Interviewer: The target is a TauD/TfdA-like domain-containing protein from Salinarimonas ramus, with the sequence: MPIASQHDQQSSASSSVTLEMHTELAFVDDPPDYVLLFCVRQDPNAEAETYLFDAFDAFNTIGCEDMIELSKDQFCFGTDINVTENLDTSVIDRSIVDLVAMRLMRYDVDLYKRTGSRADRAFDNLLRALVAVRTSIKLNHGQLIIIDNKRVVHSRSHFNAAYNGRDRWLKRSLVQRY

The starting minibinder is: MLGYKIRSEEIGENVYEIEVEDEDGKIYTRIVKIDEDLDEDQTADAIIINMLDHLDAVIKEKRR

The two are predicted to dock like this:
């Protein structure tokens, strides 16, 4: 199993943001195959959870018309300014689903740029299907989870930041298979 | 992950126990010493690398 670590970023300013359902780097041509989450330090009240949304299960409830729409190069995702040196709004239309491989190539609720077209409907129908299959895991100190970034959408729950300065630290690494 | 659980625990100064538990509950343990000159972030990277290496070895052993 080849390993390549790219970015490890913890942000306590974003700790109040929850249910940001996404795959990593939705705006690049070939997103990473895996995201690794390692719990260096869990939240003081042991309340934070990682939500997982298995697209394979979600696809079972999505009609053919929506799957076809999701497979078209018609979805645009914004660029995360902290990831690229050339700051520009992405204007490249990409697919969400690869129907031949039955993979989720990308999905990011916050970065998706709505068009006002039937693409938005397919996007939202996928969101609903993903929410319906939500599962959760609580990462404890020293635990590692490996997420298939081309199948599983993830997010995190709300948790209260510790007033004593001992915030949760979930180290993230991105892996591309060779 | 098909039912594998991976965890680590510091059991001595820069010495970590890495456990992989398969879906049947069998536990595979490896003990590693991490370079003491690493900062906290680099130490976490080293632990992760060892965890992945141990998992790969366990998967290969079970395929036998």
């Amino acid at each position: 199993m080849p390993i390549a670590s790219q970015h490890d970023q913890q942000s306590s300013a974003s700790s109040s943001v929850t249910l940001e359902m996404h795959t990593e780097l939705a705006f690049v041509d070939d997103p990473p195959d895996y995201v690794l989450l390692f719990c260096v330090r869990q939240d003081p009240n042991a309340e934070a959870e990682t939500y997982l949304f298995d697209a394979f299960d979600a696809f079972n409830t999505i009609g053919c018309e929506d799957m076809i729409e999701l497979s078209k190069d018609q979805f645009c995702f914004g660029t995360d300014i902290n990831v690229t040196e050339n700051l520009d709004t992405s204007v490249i239309d990409r697919s969400i689903v690869d129907l031949v491989a039955m993979r989720l190539m990308r999905y990011d609720v916050d970065l998706y740029k709505r068009t006002g077209s039937r693409a938005d409907r397919a996007f939202d129908n996928l969101l609903r299907a993903l929410v319906a299959v939500r599962t959760s895991i609580k990462l404890n100190h020293g635990q590692l989870i490996i997420i298939d970034n081309k199948r599983v959408v993830h997010s995190r729950s709300h948790f209260n930041a510790a007033y004593n300065g001992r915030d949760r630290w979930l180290k993230r690494s991105l892996v591309q298979r060779y | 992950m098909l039912g594998y659980k991976i965890r680590s625990e510091e059991i001595g100064e820069n010495v970590y126990e890495i456990e992989v538990e398969d879906e049947d509950g069998k536990i595979y343990t490896r003990i590693v010493k991490i370079d003491e000159d690493l900062d906290e972030d680099q130490t976490a990277d080293a632990i992760i690398i060892n965890m992945l290496d141990h998992l790969d070895a366990v998967i290969k052993e079970k395929r036998r």

Every structure and effect on binding here is a model's prediction, with no experiment behind it.

The first candidate is D41H/D45I. Both binder aspartates sit on the helix and form salt bridges with target Lys171, and Asp41 also rests against target Trp169. Does predicted binding improve, suffer or hold?

Designer: It likely suffers badly, and the model cannot place the binder reliably. Removing both negative charges probably leaves Lys171 without a partner, though the replacements cannot be judged separately. The starting design remains the reference.

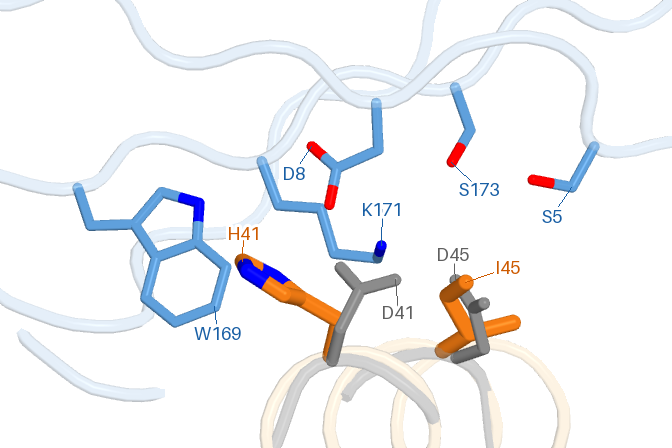
D41H/D45I, overlaid on the earlier pose near target Trp169 and Lys171, with old side chains gray, new ones orange and target residues blue. The close-ups each come from a single predicted structure, whose polar contacts are dashed; the text follows the consensus of the predictions, so the two can differ.

Interviewer: In S8V/D45S, Ser8 on the binder's first strand hydrogen-bonds to the backbone of target Gly142, and Asp45 pairs with Lys171. What happens to the modelled affinity?

Designer: Predicted affinity falls sharply, and no dependable pose emerges. Valine has no hydroxyl to offer Gly142, and serine has no charge for Lys171. Either loss could be responsible.

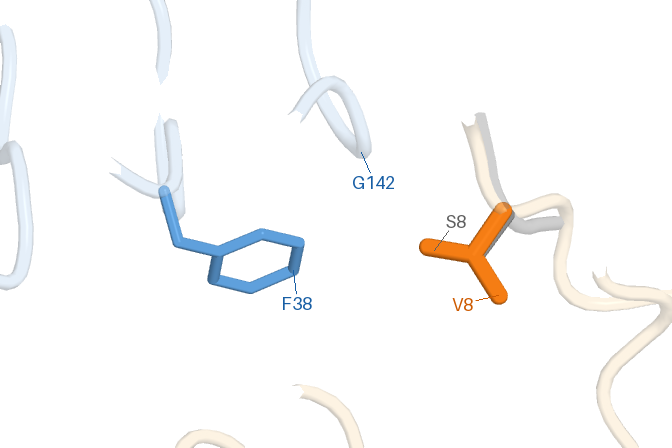
S8V beside target Phe38 and Gly142.

Interviewer: Binder Ile49, on the helix, has no consistent target contact. Is I49T predicted to bind less well than the reference?

Designer: No, comparable binding is predicted. Threonine makes no lasting contact either, which probably explains why a smaller, more polar residue is tolerated. The reference stays.

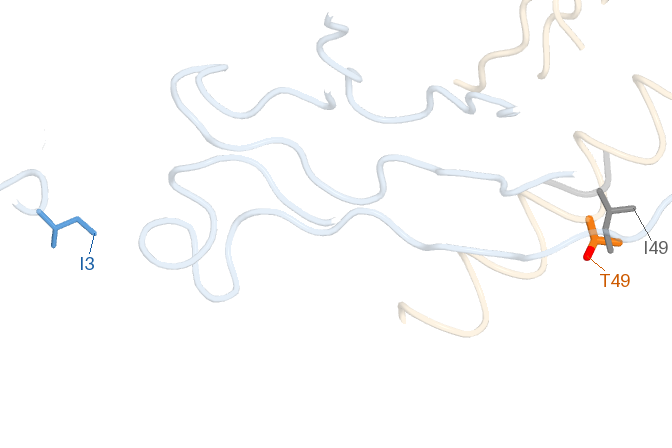
I49T near target Ile3.

Interviewer: Glu40, on the binder's helix, forms a salt bridge with target Arg41 and touches Trp169, while Asp45 pairs with Lys171. How does E40Y/D45E affect complex formation?

Designer: It is predicted to be strongly disfavoured, with the binder's placement uncertain. Tyrosine gives up the charge facing Arg41. Glutamate keeps the charge at 45, but its extra length may fit Lys171 poorly.

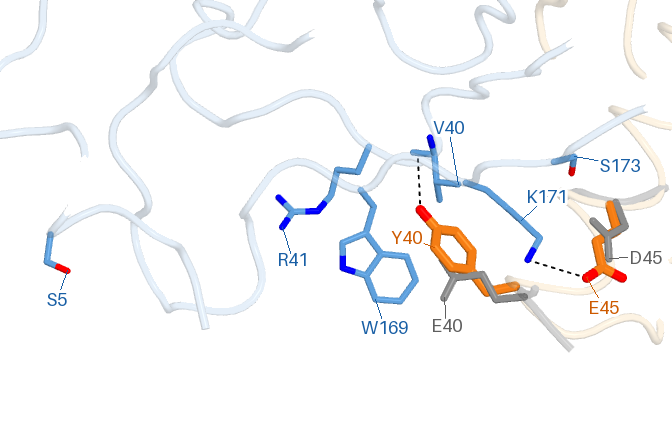
E40Y/D45E with target Arg41, Trp169 and Lys171.

Interviewer: Binder Ala44, on the helix, nestles against target Phe38 and Lys171. Your verdict on A44K?

Designer: Highly detrimental in the prediction, which finds no convincing complex. Lysine probably overfills a space suited to a methyl group, and it would bring a positive charge next to Lys171.

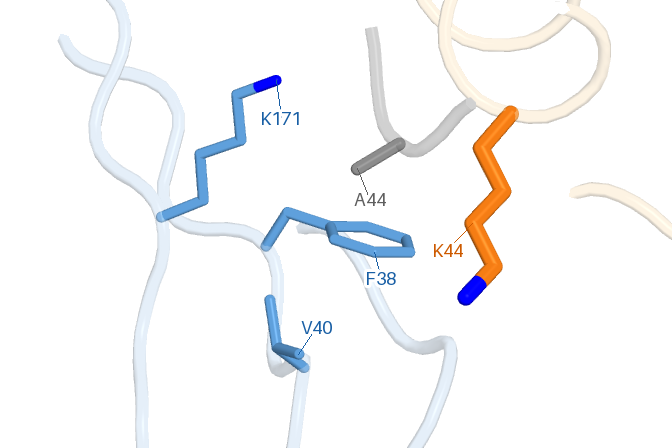
A44K among target Phe38, Val40 and Lys171.

Interviewer: Take L2M/I47L. Binder Leu2 lies in a loop with no regular target contact, and Ile47, on the helix, leans on target Phe38. What is your estimate?

Designer: Predicted binding improves, and this becomes the reference. Met2 makes no persistent contact and Leu47 only grazes Phe38, so the contacts do not explain the gain. Leucine generally suits helices better than isoleucine, but neither replacement can take the credit alone.

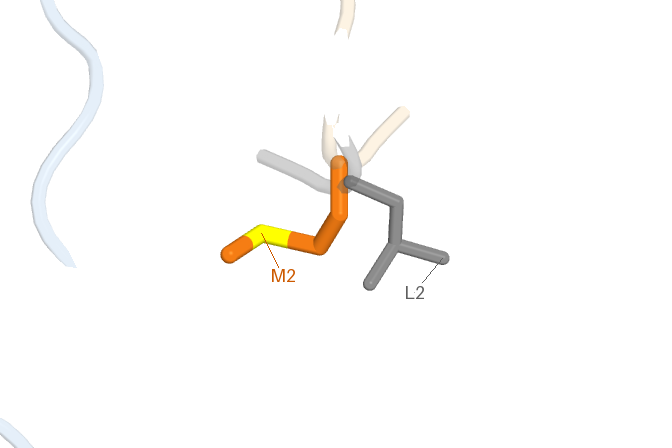
L2M, with no target residue near enough to show.

Interviewer: What happens to the computed affinity with L47Q, given that binder Leu47 just brushes target Phe38?

Designer: The expected affinity drops steeply, and the pose becomes unreliable. Even this light contact seems to need a nonpolar residue. A polar amide may suit neither the aromatic ring nor the binder's own packing.

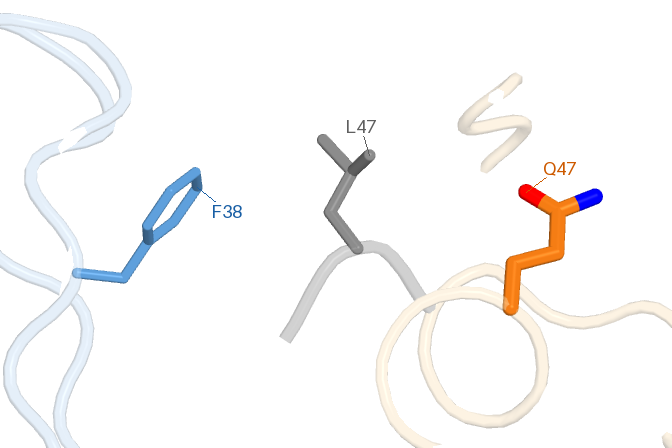
L47Q, overlaid on the earlier pose beside target Phe38.

Interviewer: In R7Q/E40Y, binder Arg7 lies along target Gln143. Glu40 pairs with Arg41 and touches target Val40 and Trp169. Is this candidate expected to bind less well?

Designer: Yes, it is predicted to bind less well. Gln7 stays against Gln143 and adds a hydrogen bond, but Tyr40 keeps only the Val40 contact, and binder Asp41 also loses Trp169. Those losses, including the salt bridge, plausibly outweigh the new bond. The pose survives here, hinting that D45E contributed to the earlier collapse with E40Y.

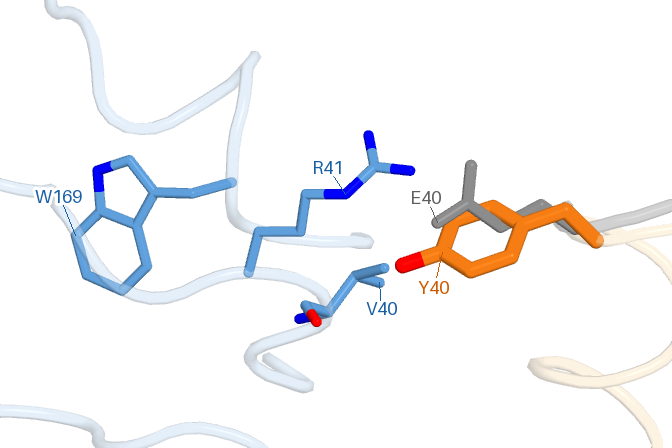
E40Y with target Val40, Arg41 and Trp169.

Interviewer: What do you predict for A44V/D45E? Binder Ala44 sits against target Phe38 and Lys171, and Asp45 bridges to that lysine.

Designer: Complex formation is predicted to be heavily disfavoured, with no trustworthy arrangement of the chains. Both replacements look mild, but each adds bulk where the helix meets Lys171. Crowding is a reasonable guess, though either could cause it.

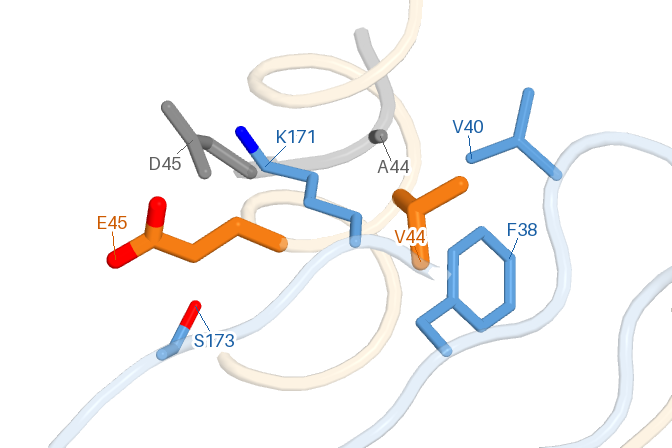
A44V/D45E, overlaid on the earlier pose near target Phe38 and Lys171.

Interviewer: Binder Ile6 makes a backbone hydrogen bond with target Leu144 and also packs against it. Where does I6L come out?

Designer: Beneficial, by prediction, so it joins the reference. Leu6 keeps both interactions, and binder Ile48 now reaches Leu144 too. Moving the side chain's branch point outward may let strand and helix close more snugly around that target leucine.

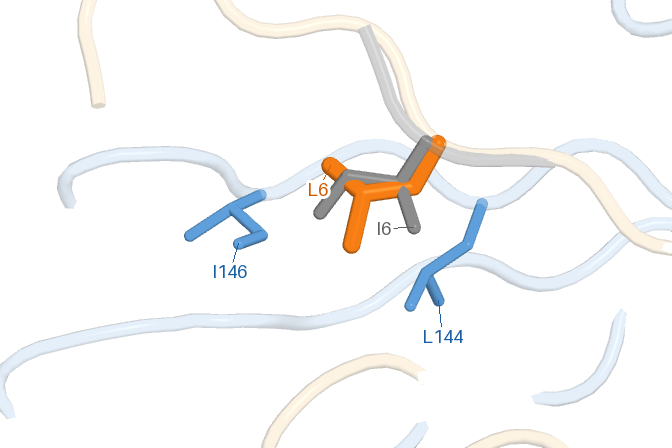
I6L near target Leu144 and Ile146, with the old binder overlaid on the new pose.

Interviewer: Estimate the effect of E40I/D41L. Binder Glu40 pairs with target Arg41 and touches Val40, Asp41 pairs with Lys171, and both contact Trp169.

Designer: It is predicted to impair binding severely, leaving no credible pose. Hydrophobic side chains could in principle cover tryptophan, but they cannot form salt bridges. This patch appears to need charge pairing as well as packing.

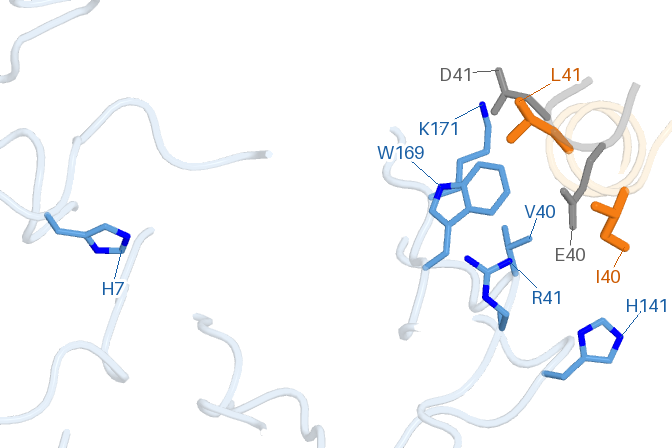
E40I/D41L among target Arg41, Trp169 and Lys171.

Interviewer: Ile48, on the binder's helix, contacts target Phe38, Leu144 and Lys171. What does I48L do to the predicted affinity?

Designer: Modelled affinity falls a long way, and the binder has no well-defined position. Leucine has the same size and greasiness, so shape is the likely cause. The swap that helps at position 6 seems not to fit this central site.

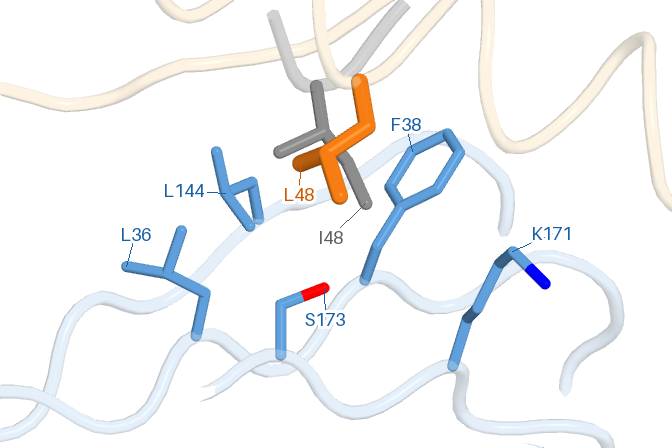
I48L surrounded by target Leu36, Phe38, Leu144 and Lys171.

Interviewer: In D41Y/I49L, binder Asp41 touches target Trp169 and pairs with Lys171, while Ile49 skims target Ile3. Is this candidate predicted to bind less well than the reference?

Designer: Yes, the predicted binding is weaker. Tyr41 rests on Trp169 and Lys171 and hydrogen-bonds to the lysine, while Leu49 has no stable contact. Since position 49 tolerates threonine, the likelier cost is trading a salt bridge for a neutral hydrogen bond.

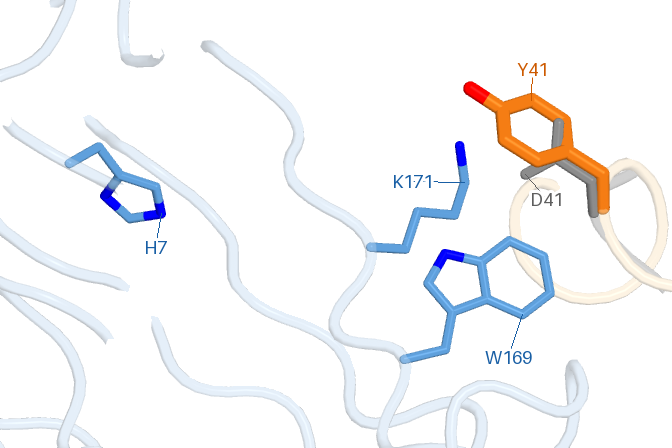
D41Y with target His7, Trp169 and Lys171.

Interviewer: Predict the outcome of E40G/A44R. Binder Glu40 engages target Val40, Arg41 and Trp169, and Ala44 fits against Phe38 and Lys171.

Designer: The complex is predicted to be much less favourable, and its geometry is unresolved. Glycine removes the acidic side chain and tends to loosen helices. Arginine probably repeats lysine's trouble at 44, with too much bulk and a positive charge near Lys171.

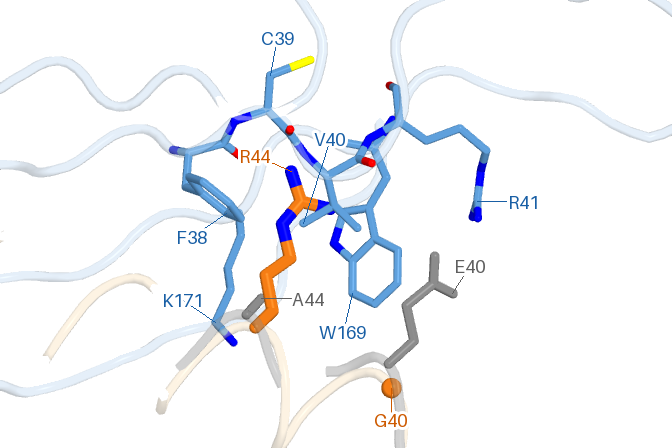
E40G/A44R, overlaid on the earlier pose near target Phe38, Arg41, Trp169 and Lys171.

Interviewer: Binder Leu6 packs against target Leu144 and bonds to its backbone, and Leu47 now rests on Phe38. Your verdict on L6M/L47I?

Designer: Detrimental, as computed. Met6 keeps its Leu144 interactions and extends to target Ile146, and Ile47 still meets Phe38, but binder Ile48 loses Leu144. That contact arrives with Leu6 and departs here, so it may matter more than the added reach. Restoring isoleucine at 47 could also contribute.

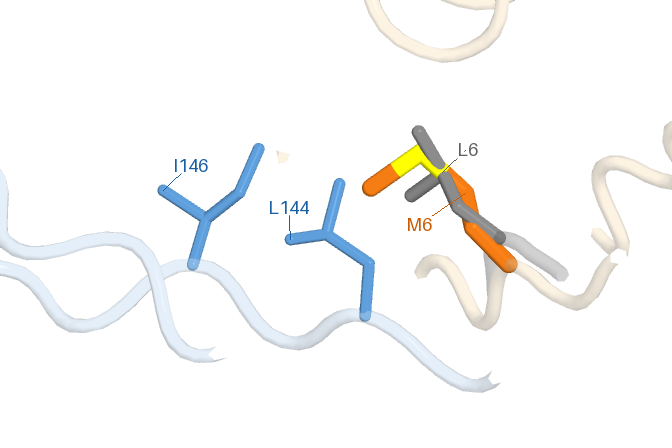
L6M beside target Leu144 and Ile146.

Interviewer: How would you estimate E40R, where binder Glu40 touches target Val40 and Trp169 and forms a salt bridge with Arg41?

Designer: It is expected to impair binding greatly. Binder Arg40 still touches Val40 and Trp169, but puts a positive charge close to target Arg41. With those contacts retained and nothing else replaced, this is the clearest sign that the position wants a negative charge.

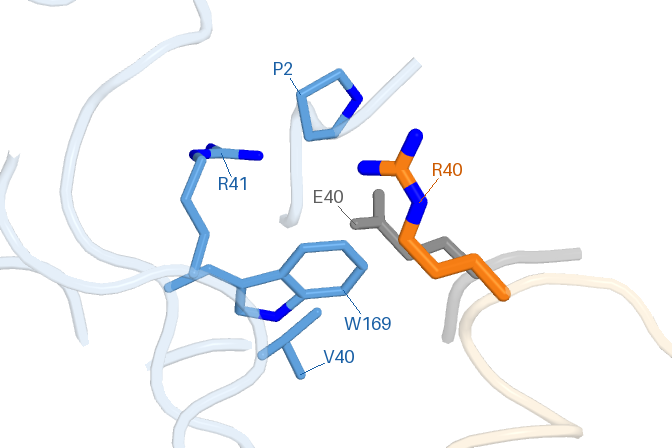
E40R with target Val40, Arg41 and Trp169.

Interviewer: In G12E/L55M, Gly12 on the binder's first strand has no sustained target contact, and Leu55 on the helix scarcely reaches target Ile146. What happens to the modelled affinity?

Designer: Predicted affinity rises, making this the reference. Met55 settles onto Ile146, and binder Leu52 gains contact with Leu144, so the longer, flexible methionine may extend the hydrophobic patch. Glu12 makes no steady contact, but replacing glycine could stabilise the strand, and the two effects cannot be separated.

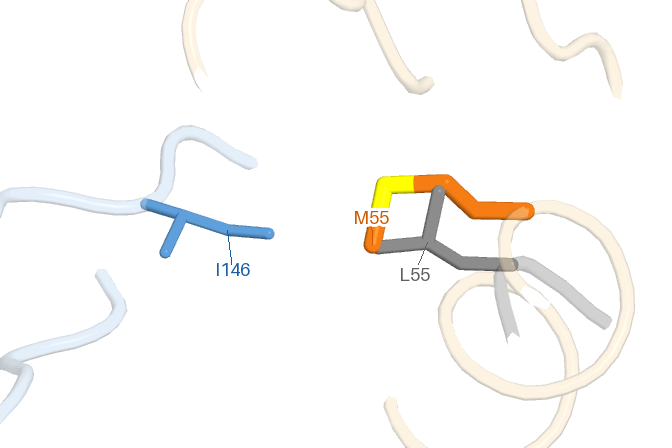
L55M beside target Ile146.

Interviewer: Binder Asn50, on the helix, has no consistent contact with the target. Is N50Y expected to bind less well?

Designer: No, similar binding is expected. Tyrosine finds no lasting partner either, so the ring probably adds nothing to the interface. The reference is unchanged.

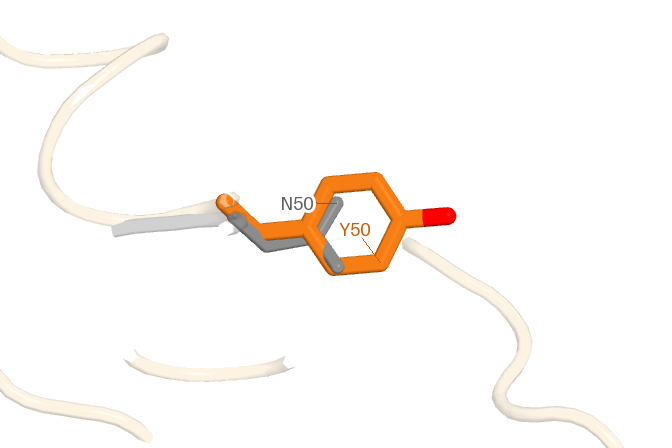
N50Y, with no target residue within drawing range.

Interviewer: Which design is best overall?

Designer: The one carrying L2M/I6L/G12E/I47L/L55M. It is predicted to bind far better than the start, with a confidently modelled interface. Its sequence is: MMGYKLRSEEIEENVYEIEVEDEDGKIYTRIVKIDEDLDEDQTADALIINMLDHMDAVIKEKRR

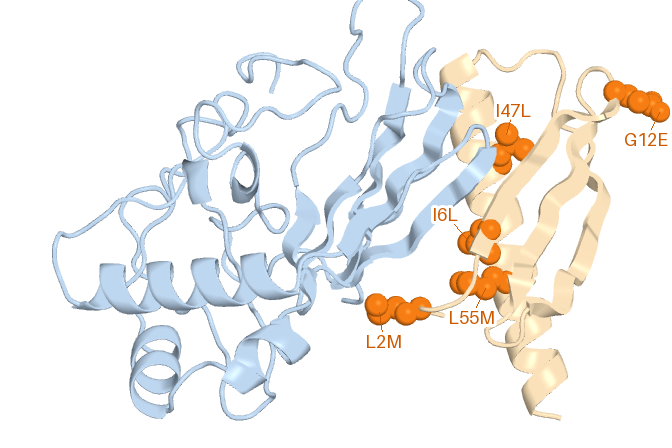
The final complex, with the target pale blue, the binder pale orange and side chains that differ from the start as orange spheres.

Interviewer: What does this target want from a binder?

Designer: The predictions favour a strand and a helix working together. Binder Leu6 and Ser8 hydrogen-bond to the backbone of target Leu144 and Gly142, with Arg7 lying against Gln143. Leucine looks best among the residues tried at 6.

The helix covers target Phe38, Leu144 and Ile146 with nonpolar side chains: a small alanine at 44, leucine at 47, isoleucine specifically at 48, then Met51, Leu52 and Met55. Binder Met1 adds contact with target Tyr34 and Ile146, although no candidate tests it.

Next to that patch, the predictions favour acids: Glu40 for target Arg41, and Asp41 and Asp45 for Lys171. The evidence is firmest at 40, since 41 and 45 change only alongside other positions. Binder positions 49 and 50 appear tolerant.

The things to avoid are removing or reversing those charges, enlarging position 44, making 47 polar, and assuming that isoleucine and leucine are interchangeable.